Nanobody design against a bacterial GYD family protein

The target, a GYD family protein or possibly one domain of it: MAVYFITETNTREAMLTVKEAPARSGGVPDLARKHGLEILEWFFTTGEFDFIMKVESPDEESVAVFAMALRRSGNVTVSVLKAYEPSAWAELVGRL

The starting nanobody, numbered sequentially along its chain: EVQLVESGGGLVQAGGSLRLSCVASGITIEKHLLAWYRQPPGNERDWVATIVKDYTDYADSVKGRFTVSRDNAKNTLYLQMNSLEPEDTATYYCWDWMYSIWGQGTLVTVSS

Predicted structure:
């Protein structure tokens, strides 16, 4: 299990999707569970994105599919960041 | 617990006005994409209006008569409905995109 941060920004285009009817049958937490992710924390943000989720995932592929599913359900901008504890990051740097 | 509760519906004569409220709890609506839908008796649920950040949009049938807005301090979404017509008779629902949840609805009846 690894930690990821997923950012989301609602765009003007998301409004176009809502006009036709909500495409997503469940909420974002339900969608995350379907893809094997656990949402640990949510934060609302100022600045360049609106939301950030701290999630645990078994692998990068599961996070990628969740991000794709999220984009499809609402025309949102989504980014995925793999997170490293400071000691784990230092170990990676040590491989240089 | 995330919950949306609509209120402000009722009986109004054609040409009248109503303001609907949707009070949110368990979420802060400021950043959320929120929408109003309505379901006329015996019909499908139709989109009415959407708000996200500073962006708003409306169904052609209500444009110029309805205004969606929100009060972040009260965590409340509003729908101001003016120049009401009998065709506006429906149960009105608010909806949150993030959680994919609906309120219970509030009935608006416009008499001719």
């Amino acid at each position: 299990m690894a930690v990821y941060f997923i950012t989301e920004t609602n765009t003007r285009e998301a409004m176009l999707t809502v006009k036709e009817a909500p495409a997503r049958s469940g909420g974002v937490p339900d969608l995350a569970r379907k893809h094997g992710l656990e949402i640990l924390e949510w934060f609302f943000t100022t600045g360049e994105f609106d939301f950030i989720m701290k999630v645990e995932s078994p692998d990068e592929e599961s996070v990628a599919v969740f991000a794709m599913a999220l984009r499809r359900s609402g025309n949102v901008t989504v980014s995925v960041l793999k997170a490293y504890e400071p000691s784990a990051w230092a170990e990676l740097v040590g491989r240089l | 617990e995330v919950q949306l509760v609509e209120s402000g519906g009722g009986l109004v004569q054609a040409g009248g006005s109503l303001r609907l409220s949707c009070v949110a709890s368990g979420i802060t609506i400021e950043k959320h994409l929120l929408a109003w839908y309505r379901q006329p008796p015996g019909n499908e649920r139709d989109w009415v209006a959407t708000i996200v950040k500073d962006y708003t949009d409306y169904a052609d049938s209500v444009k110029g008569r309805f205004t969606v807005s929100r009060d972040n301090a009260k965590n409340t979404l509003y729908l101001q409905m003016n120049s009401l017509e009998p065709e506006d008779t429906a149960t009105y629902y608010c909806w949150d995109w993030m959680y994919s949840i609906w309120g219970q609805g509030t009935l608006v009846t416009v008499s001719s």

All structures and binding effects here are predictions rather than measurements, and they may be mistaken.

Step 1. Lys31→Gly/Leu33→Tyr is a predicted loss against the starting design, which remains the reference. In CDR1, Lys31 forms a salt bridge with target Asp50 and hydrogen bonds to target Asn10 and Thr45, while Leu33 rests on target Ala14, Met15 and Val18. Glycine removes the charge and tyrosine may crowd the helix, but the variant has no reliable pose to confirm either explanation.

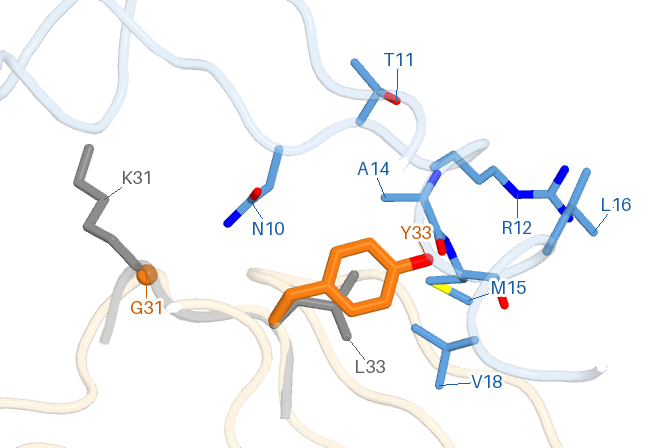
Lys31→Gly/Leu33→Tyr overlaid on the earlier pose near target Asn10, Ala14, Met15 and Val18, with old side chains gray, new ones orange and target residues blue. Dashes in these pictures mark polar contacts in a single prediction; the discussion ignores those that don't recur across predictions.

Step 2. With Tyr55→Arg/Trp95→Thr, the modelled interaction gets weaker. Tyr55 in CDR2 lies against target Arg12 and Met15, and Trp95 in CDR3 covers target Val18 and Pro22. The variant cannot be placed with confidence. Losing both aromatic surfaces is a plausible cause, as is putting a positive charge beside target Arg12.

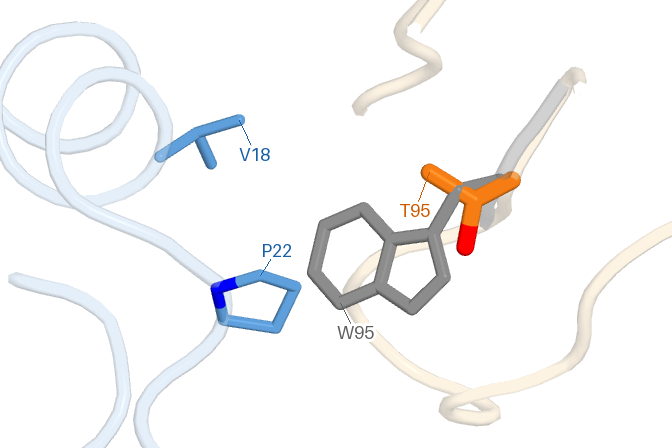
Trp95→Thr overlaid on the earlier pose, with target Val18 and Pro22.

Step 3. Tyr99→His/Ser100→Glu gives a predicted loss. In the reference's CDR3, Tyr99 packs against target Pro29, and Ser100 sits on target Gly26 and hydrogen bonds to the backbone of target Arg24. A smaller, more polar ring and a longer, charged neighbour may fit this surface poorly, though the new pose is too uncertain to tell.

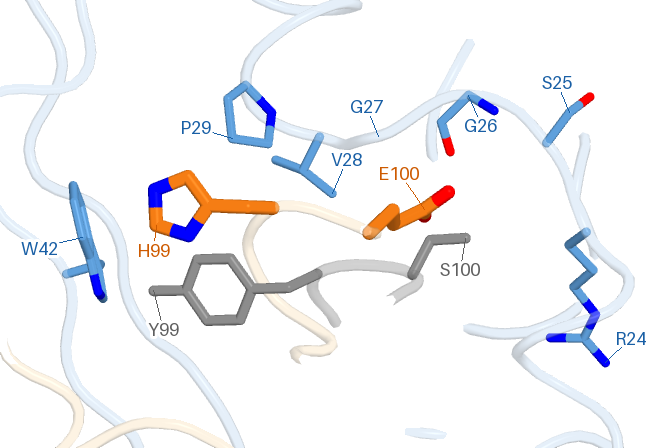
Tyr99→His/Ser100→Glu beside target Arg24, Gly26, Pro29 and Trp42.

Step 4. Thr28→Val/Tyr55→Trp brings a predicted gain and becomes the reference. Trp55 keeps tyrosine's contacts with target Arg12 and Met15 and extends to target Thr11. In CDR1, Thr28 only grazes target Phe44, and valine makes no lasting contact. The broader ring at 55 is therefore the likelier contributor, although the edits are not tested separately.

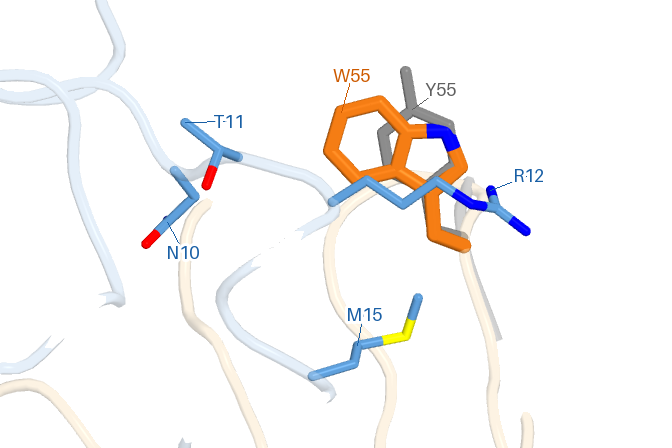
Tyr55→Trp with target Thr11, Arg12 and Met15.

Step 5. Trp55→Ile/Tyr99→Glu makes the modelled interaction much weaker. The reference has Trp55 across target Thr11, Arg12 and Met15, and Tyr99 against target Pro29 and Trp42. No dependable pose emerges for the variant. Isoleucine offers less surface than tryptophan, and glutamate brings charge to a nonpolar patch, so both could contribute.

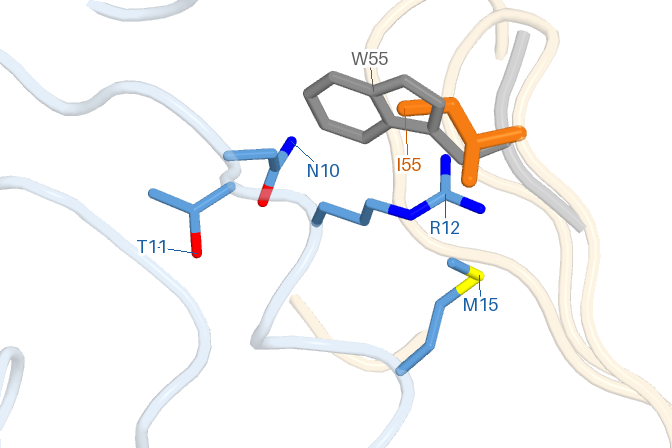
Trp55→Ile overlaid on the earlier pose, with target Thr11, Arg12 and Met15.

Step 6. His32→Ser/Thr56→Arg/Trp97→Arg/Tyr99→Phe yields a predicted gain, and all four edits enter the reference. In CDR3, Arg97 trades tryptophan's contacts with target Arg24, Val28, Asn75 and Val76 for a hydrogen bond to target Thr17 and packing on target Gly74. Phe99 keeps target Pro29 and Trp42, adds target Phe51, and forms a backbone hydrogen bond with target Val28. Without the hydroxyl, the ring may settle better among these nonpolar groups. Ser32 gives up histidine's packing on target Phe44 and Phe51, while binder Ile27 and Val28 now reach target Phe44. Position 56 stays peripheral. No one edit can take the credit.

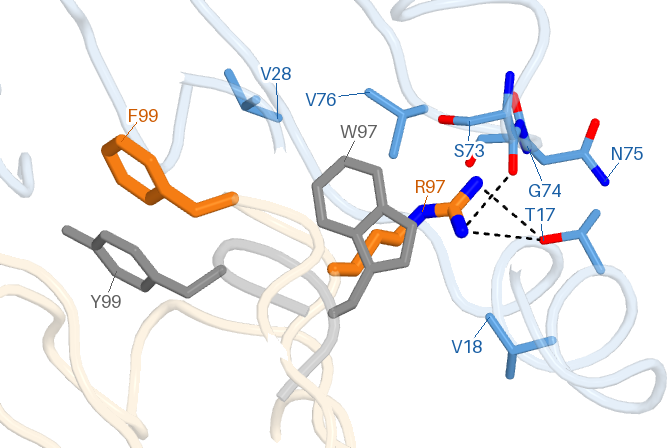
Trp97→Arg/Tyr99→Phe with target Thr17, Val28, Gly74 and Val76.

Step 7. Under Thr50→Val/Asp57→Glu, the modelled interaction gets much stronger, and this design becomes the reference. Val50 in CDR2 touches the same target Met15 and Val18 as threonine, but swaps a hydroxyl for a methyl, which probably suits that hydrophobic helix face. Glu57 stays on target Met15 but lacks aspartate's salt bridge to target Lys19. Elsewhere, binder Arg97 gains a salt bridge to target Glu8, framework Tyr37 packs against target Val18, and binder Trp95 shifts from target Val18 to Ala21. Some of the benefit may come from this wider settling.

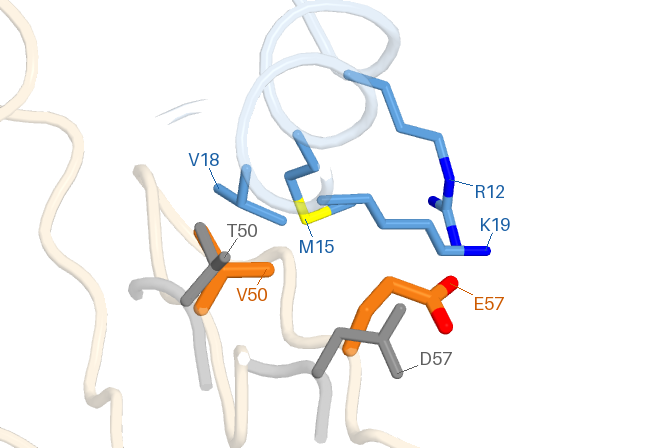
Thr50→Val/Asp57→Glu with target Met15, Val18 and Lys19.

Step 8. A large predicted loss follows Leu33→Val/Glu57→Ser/Arg97→Thr/Ser100→Gly. All four side chains shrink. Thr97 keeps a hydrogen bond to target Asn10 but loses arginine's salt bridge to target Glu8 and its hold on target Gly74. Val33 and Ser57 both come off target Met15, and Gly100 no longer packs against target Gly26. Lost reach at several sites probably adds up.

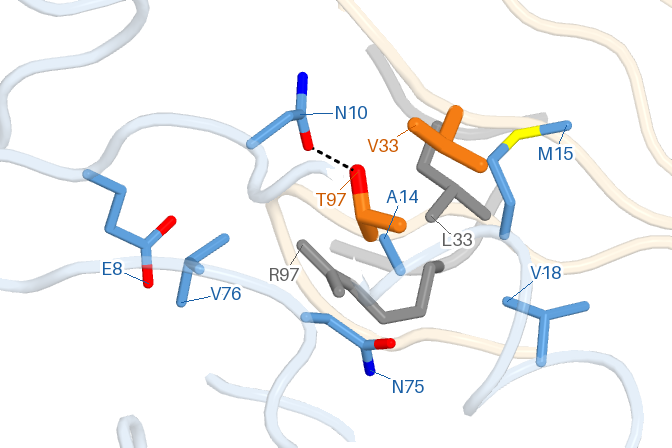
Leu33→Val/Arg97→Thr with target Glu8, Asn10, Ala14 and Met15.

Step 9. Ser32→Asp/Glu57→Asn leaves the modelled interaction much weaker. Asp32, like serine, hardly engages the target, and the shorter Asn57 only brushes target Met15. Binder Arg97 loses its salt bridge to target Glu8, and framework Arg45 comes close to the like-charged target Arg24. These less favorable electrostatics may matter as much as the local changes.

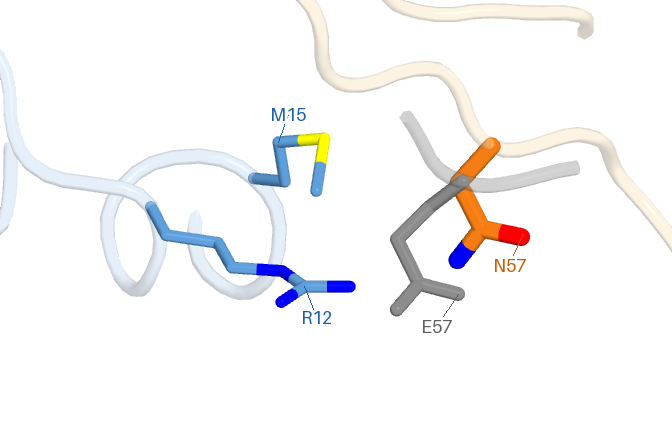
Glu57→Asn beside target Arg12 and Met15.

Step 10. Lys53→Leu/Met98→Ser produces a large predicted loss. Lys53 in CDR2 pairs with target Asp50 and hydrogen bonds to the backbone of target Asn10, whereas leucine can do neither and drops out of contact. Met98 in CDR3 packs against target Val28 and Phe51, with a backbone hydrogen bond to the former, but serine only skims them. The variant appears to lose both a polar and a hydrophobic anchor.

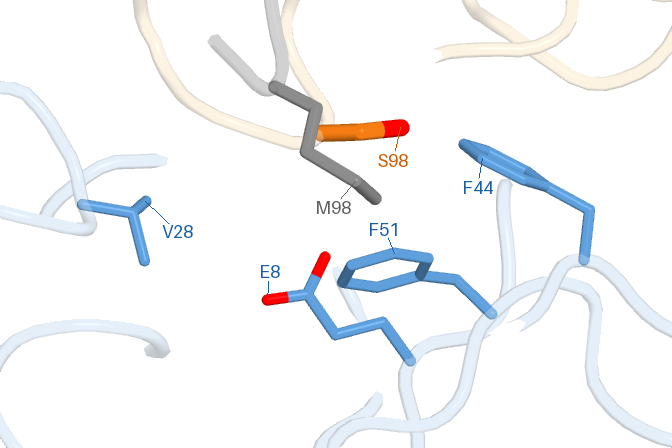
Met98→Ser with target Glu8, Val28, Phe44 and Phe51.

Step 11. With Ser32→Leu/Leu33→Met/Arg56→Ile/Trp95→Tyr, the modelled interaction gets much weaker. Leu32 adds packing on target Phe44 and Phe51, Met33 keeps leucine's partners, and Ile56 remains marginal. Tyr95 touches target Ala23 in place of Ala21. Binder Glu57 even forms a salt bridge to target Lys19. However, binder Lys31 and Lys53 lose contacts with target Asn10, and binder Tyr37 leaves target Pro22, suggesting that the additions come at the expense of the existing fit.

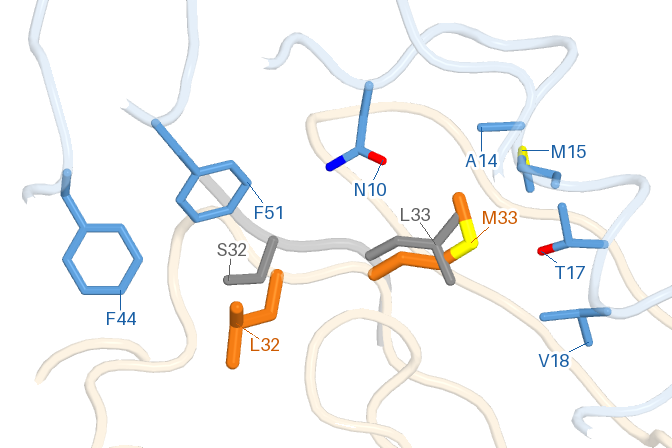
Ser32→Leu/Leu33→Met with target Ala14, Met15, Phe44 and Phe51.

Step 12. Ser32→Ile/Trp55→Leu is a large predicted loss. Ile32 reaches target Phe44, while Leu55 keeps target Arg12 and Met15 but falls short of Thr11. In CDR3, Met98 loses its packing on target Val28 and Phe99 its packing on target Phe51. The smaller surface at 55 may be responsible, or bulk at 32 may displace CDR3.

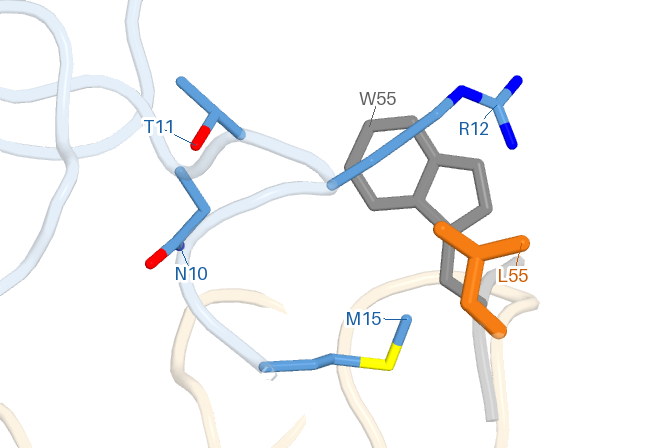
Trp55→Leu with target Thr11, Arg12 and Met15.

Step 13. After Ala35→Ser/Val50→Phe, the modelled interaction is much weaker. Position 35, at the end of CDR1, has only slight contact with target Val18 either way, and Phe50 meets the same target Met15 and Val18 as valine. Around them, binder Leu33 loses target Ala14, Tyr37 loses its packing on target Val18, and Val52 loses target Asn10. The ring may be too large to let its neighbours sit properly.

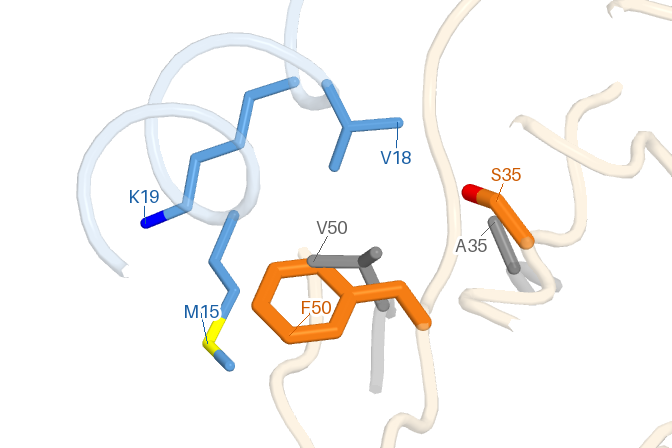
Ala35→Ser/Val50→Phe with target Met15, Val18 and Lys19.

Step 14. Trp55→Gln/Phe99→Val results in a large predicted loss. Gln55 retains target Arg12 and Met15 but misses Thr11, as leucine does. Val99 touches only target Trp42, where phenylalanine also spans target Pro29 and Phe51. Both sites seem to benefit from a broad ring, though their shares of the loss cannot be separated.

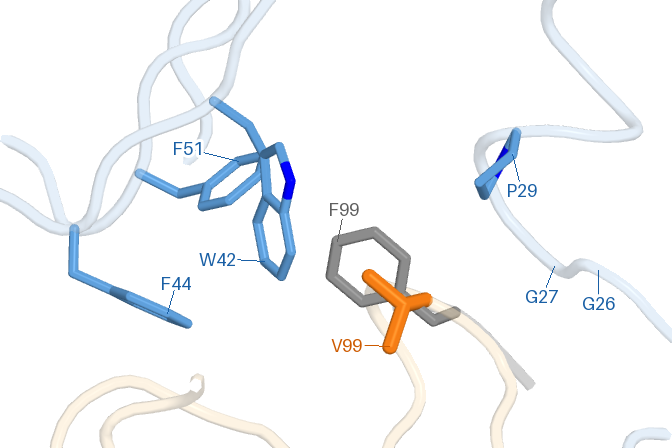
Phe99→Val with target Pro29, Trp42 and Phe51.

Step 15. The modelled interaction gets much weaker with Gly26→Ile/Val28→Ile. In CDR1, Ile26 gains packing on target Trp42, but Ile28 loses valine's contact with target Phe44. Farther away, binder Lys53 and Arg97 each lose a contact. Glycine allows backbone shapes that a branched residue resists, so the loop may be distorted, but the contacts do not clearly account for so large a change.

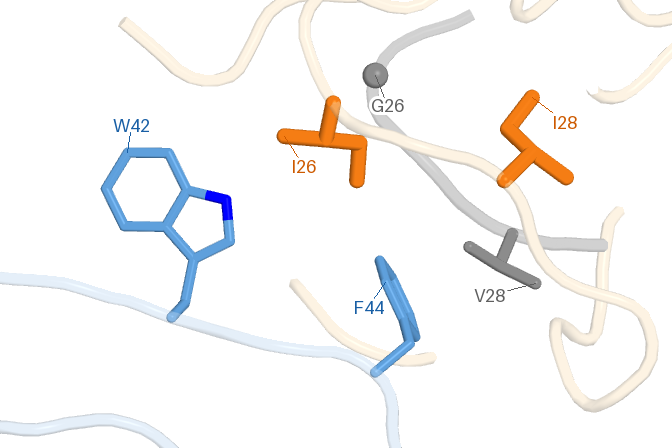
Gly26→Ile/Val28→Ile beside target Trp42 and Phe44.

Step 16. Gly26→Ser/Val52→Glu gives a large predicted loss. Ser26 gains a backbone hydrogen bond to target Trp42. In CDR2, Val52 nestles against target Asn10 and Met15, whereas glutamate makes only glancing contact with them. Binder Lys31 also loses its hydrogen bond to target Asn10, and binder Ile27 leaves target Phe44. A charge probably fits poorly at 52, although removing the glycine may also contribute.

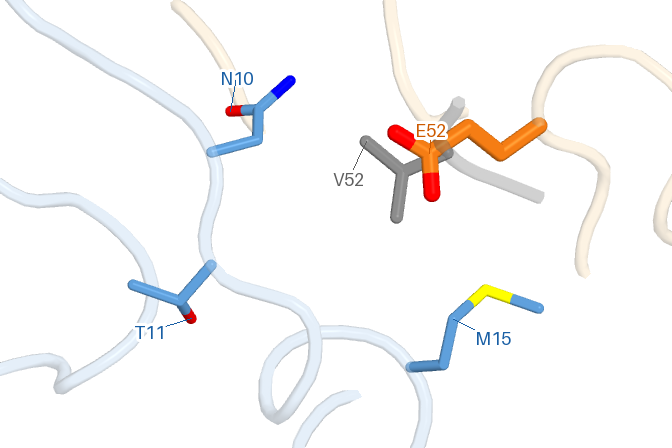
Val52→Glu with target Asn10, Thr11 and Met15.

Step 17. Val28→Ala/Arg97→Lys makes the modelled interaction weaker. Ala28 still packs against target Phe44. Lys97 lies on target Ala14 and Gly74, but lacks arginine's salt bridge to target Glu8 and its hydrogen bonds to target Asn10 and the Gly74 backbone. Since the charge is unchanged, the likely difference is arginine's guanidinium group, which can bond to several partners at once.

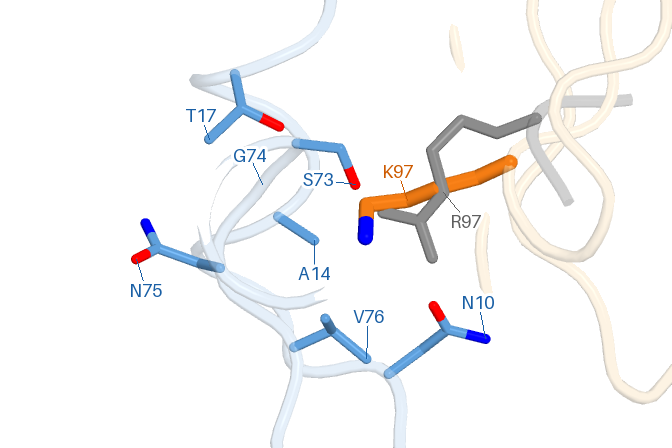
Arg97→Lys with target Asn10, Ala14 and Gly74.

Step 18. Lys31→Tyr/Ser32→Val brings a large predicted loss. Tyr31 keeps the backbone hydrogen bond to target Asn10, but loses lysine's salt bridge to target Asp50, its hydrogen bond to the target Thr45 backbone and its packing on target Phe44. Val32 picks up target Phe44, which apparently cannot make up for those polar contacts.

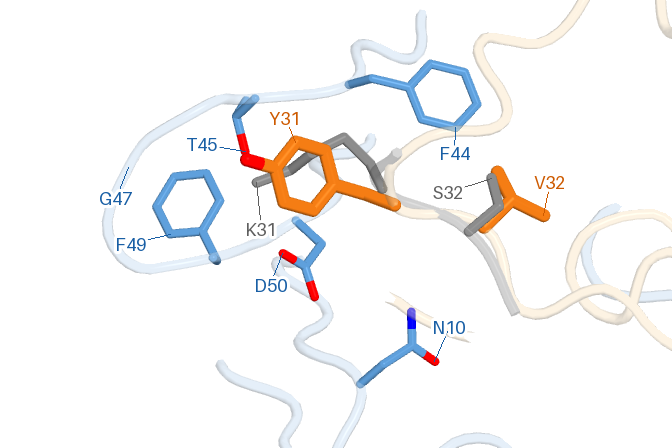
Lys31→Tyr/Ser32→Val with target Asn10, Phe44, Thr45 and Asp50.

The best design overall is the reference from step 7, carrying Thr28→Val/His32→Ser/Thr50→Val/Tyr55→Trp/Thr56→Arg/Asp57→Glu/Trp97→Arg/Tyr99→Phe. It shows a large predicted gain over the start, and its interface is modelled with confidence.

Its sequence: EVQLVESGGGLVQAGGSLRLSCVASGIVIEKSLLAWYRQPPGNERDWVAVIVKDWREYADSVKGRFTVSRDNAKNTLYLQMNSLEPEDTATYYCWDRMFSIWGQGTLVTVSS

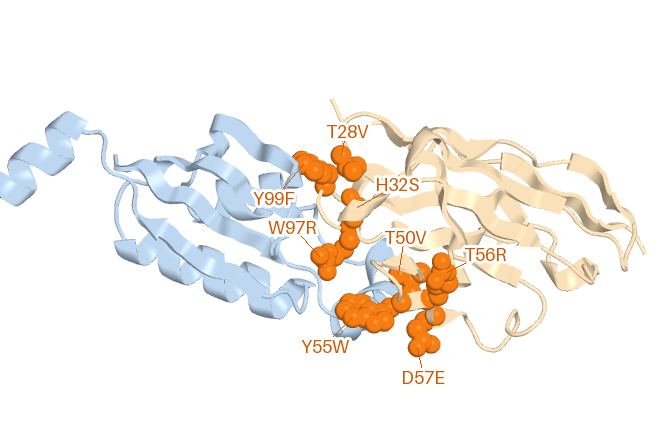
The final complex, with the target pale blue, the binder pale orange and the side chains that differ from the start as orange spheres.

The predictions favor a binder that covers two nonpolar patches and meets the acidic residues nearby, though each preference is inferred from edits made in combination. On the target helix from Arg12 to Pro22, they favor modest aliphatic side chains at binder Leu33, Val50 and Val52, surrounded by the rings of Tyr37, Trp47, Trp55 and Trp95. Glu57 adds packing on target Met15 and need not pair with target Lys19. On the patch formed by target Val28, Pro29, Trp42 and Phe51, they favor a long hydrophobic side chain at binder 98 and phenylalanine at 99, with binder Ile27 and Val28 on the adjacent target Phe44.

For the polar contacts, the predictions favor lysines at binder 31 and 53, both engaging target Asp50 and Asn10, and arginine at 97, linking target Glu8, Asn10 and Gly74. They disfavor removing these charges, shrinking the rings at 55, 95 or 99, a bulky residue at 50 and an acid at 52. They also lean toward keeping binder Gly26 and Ser32: larger residues there often add a local contact, but every such variant of the best design loses contacts elsewhere and is predicted to bind more weakly.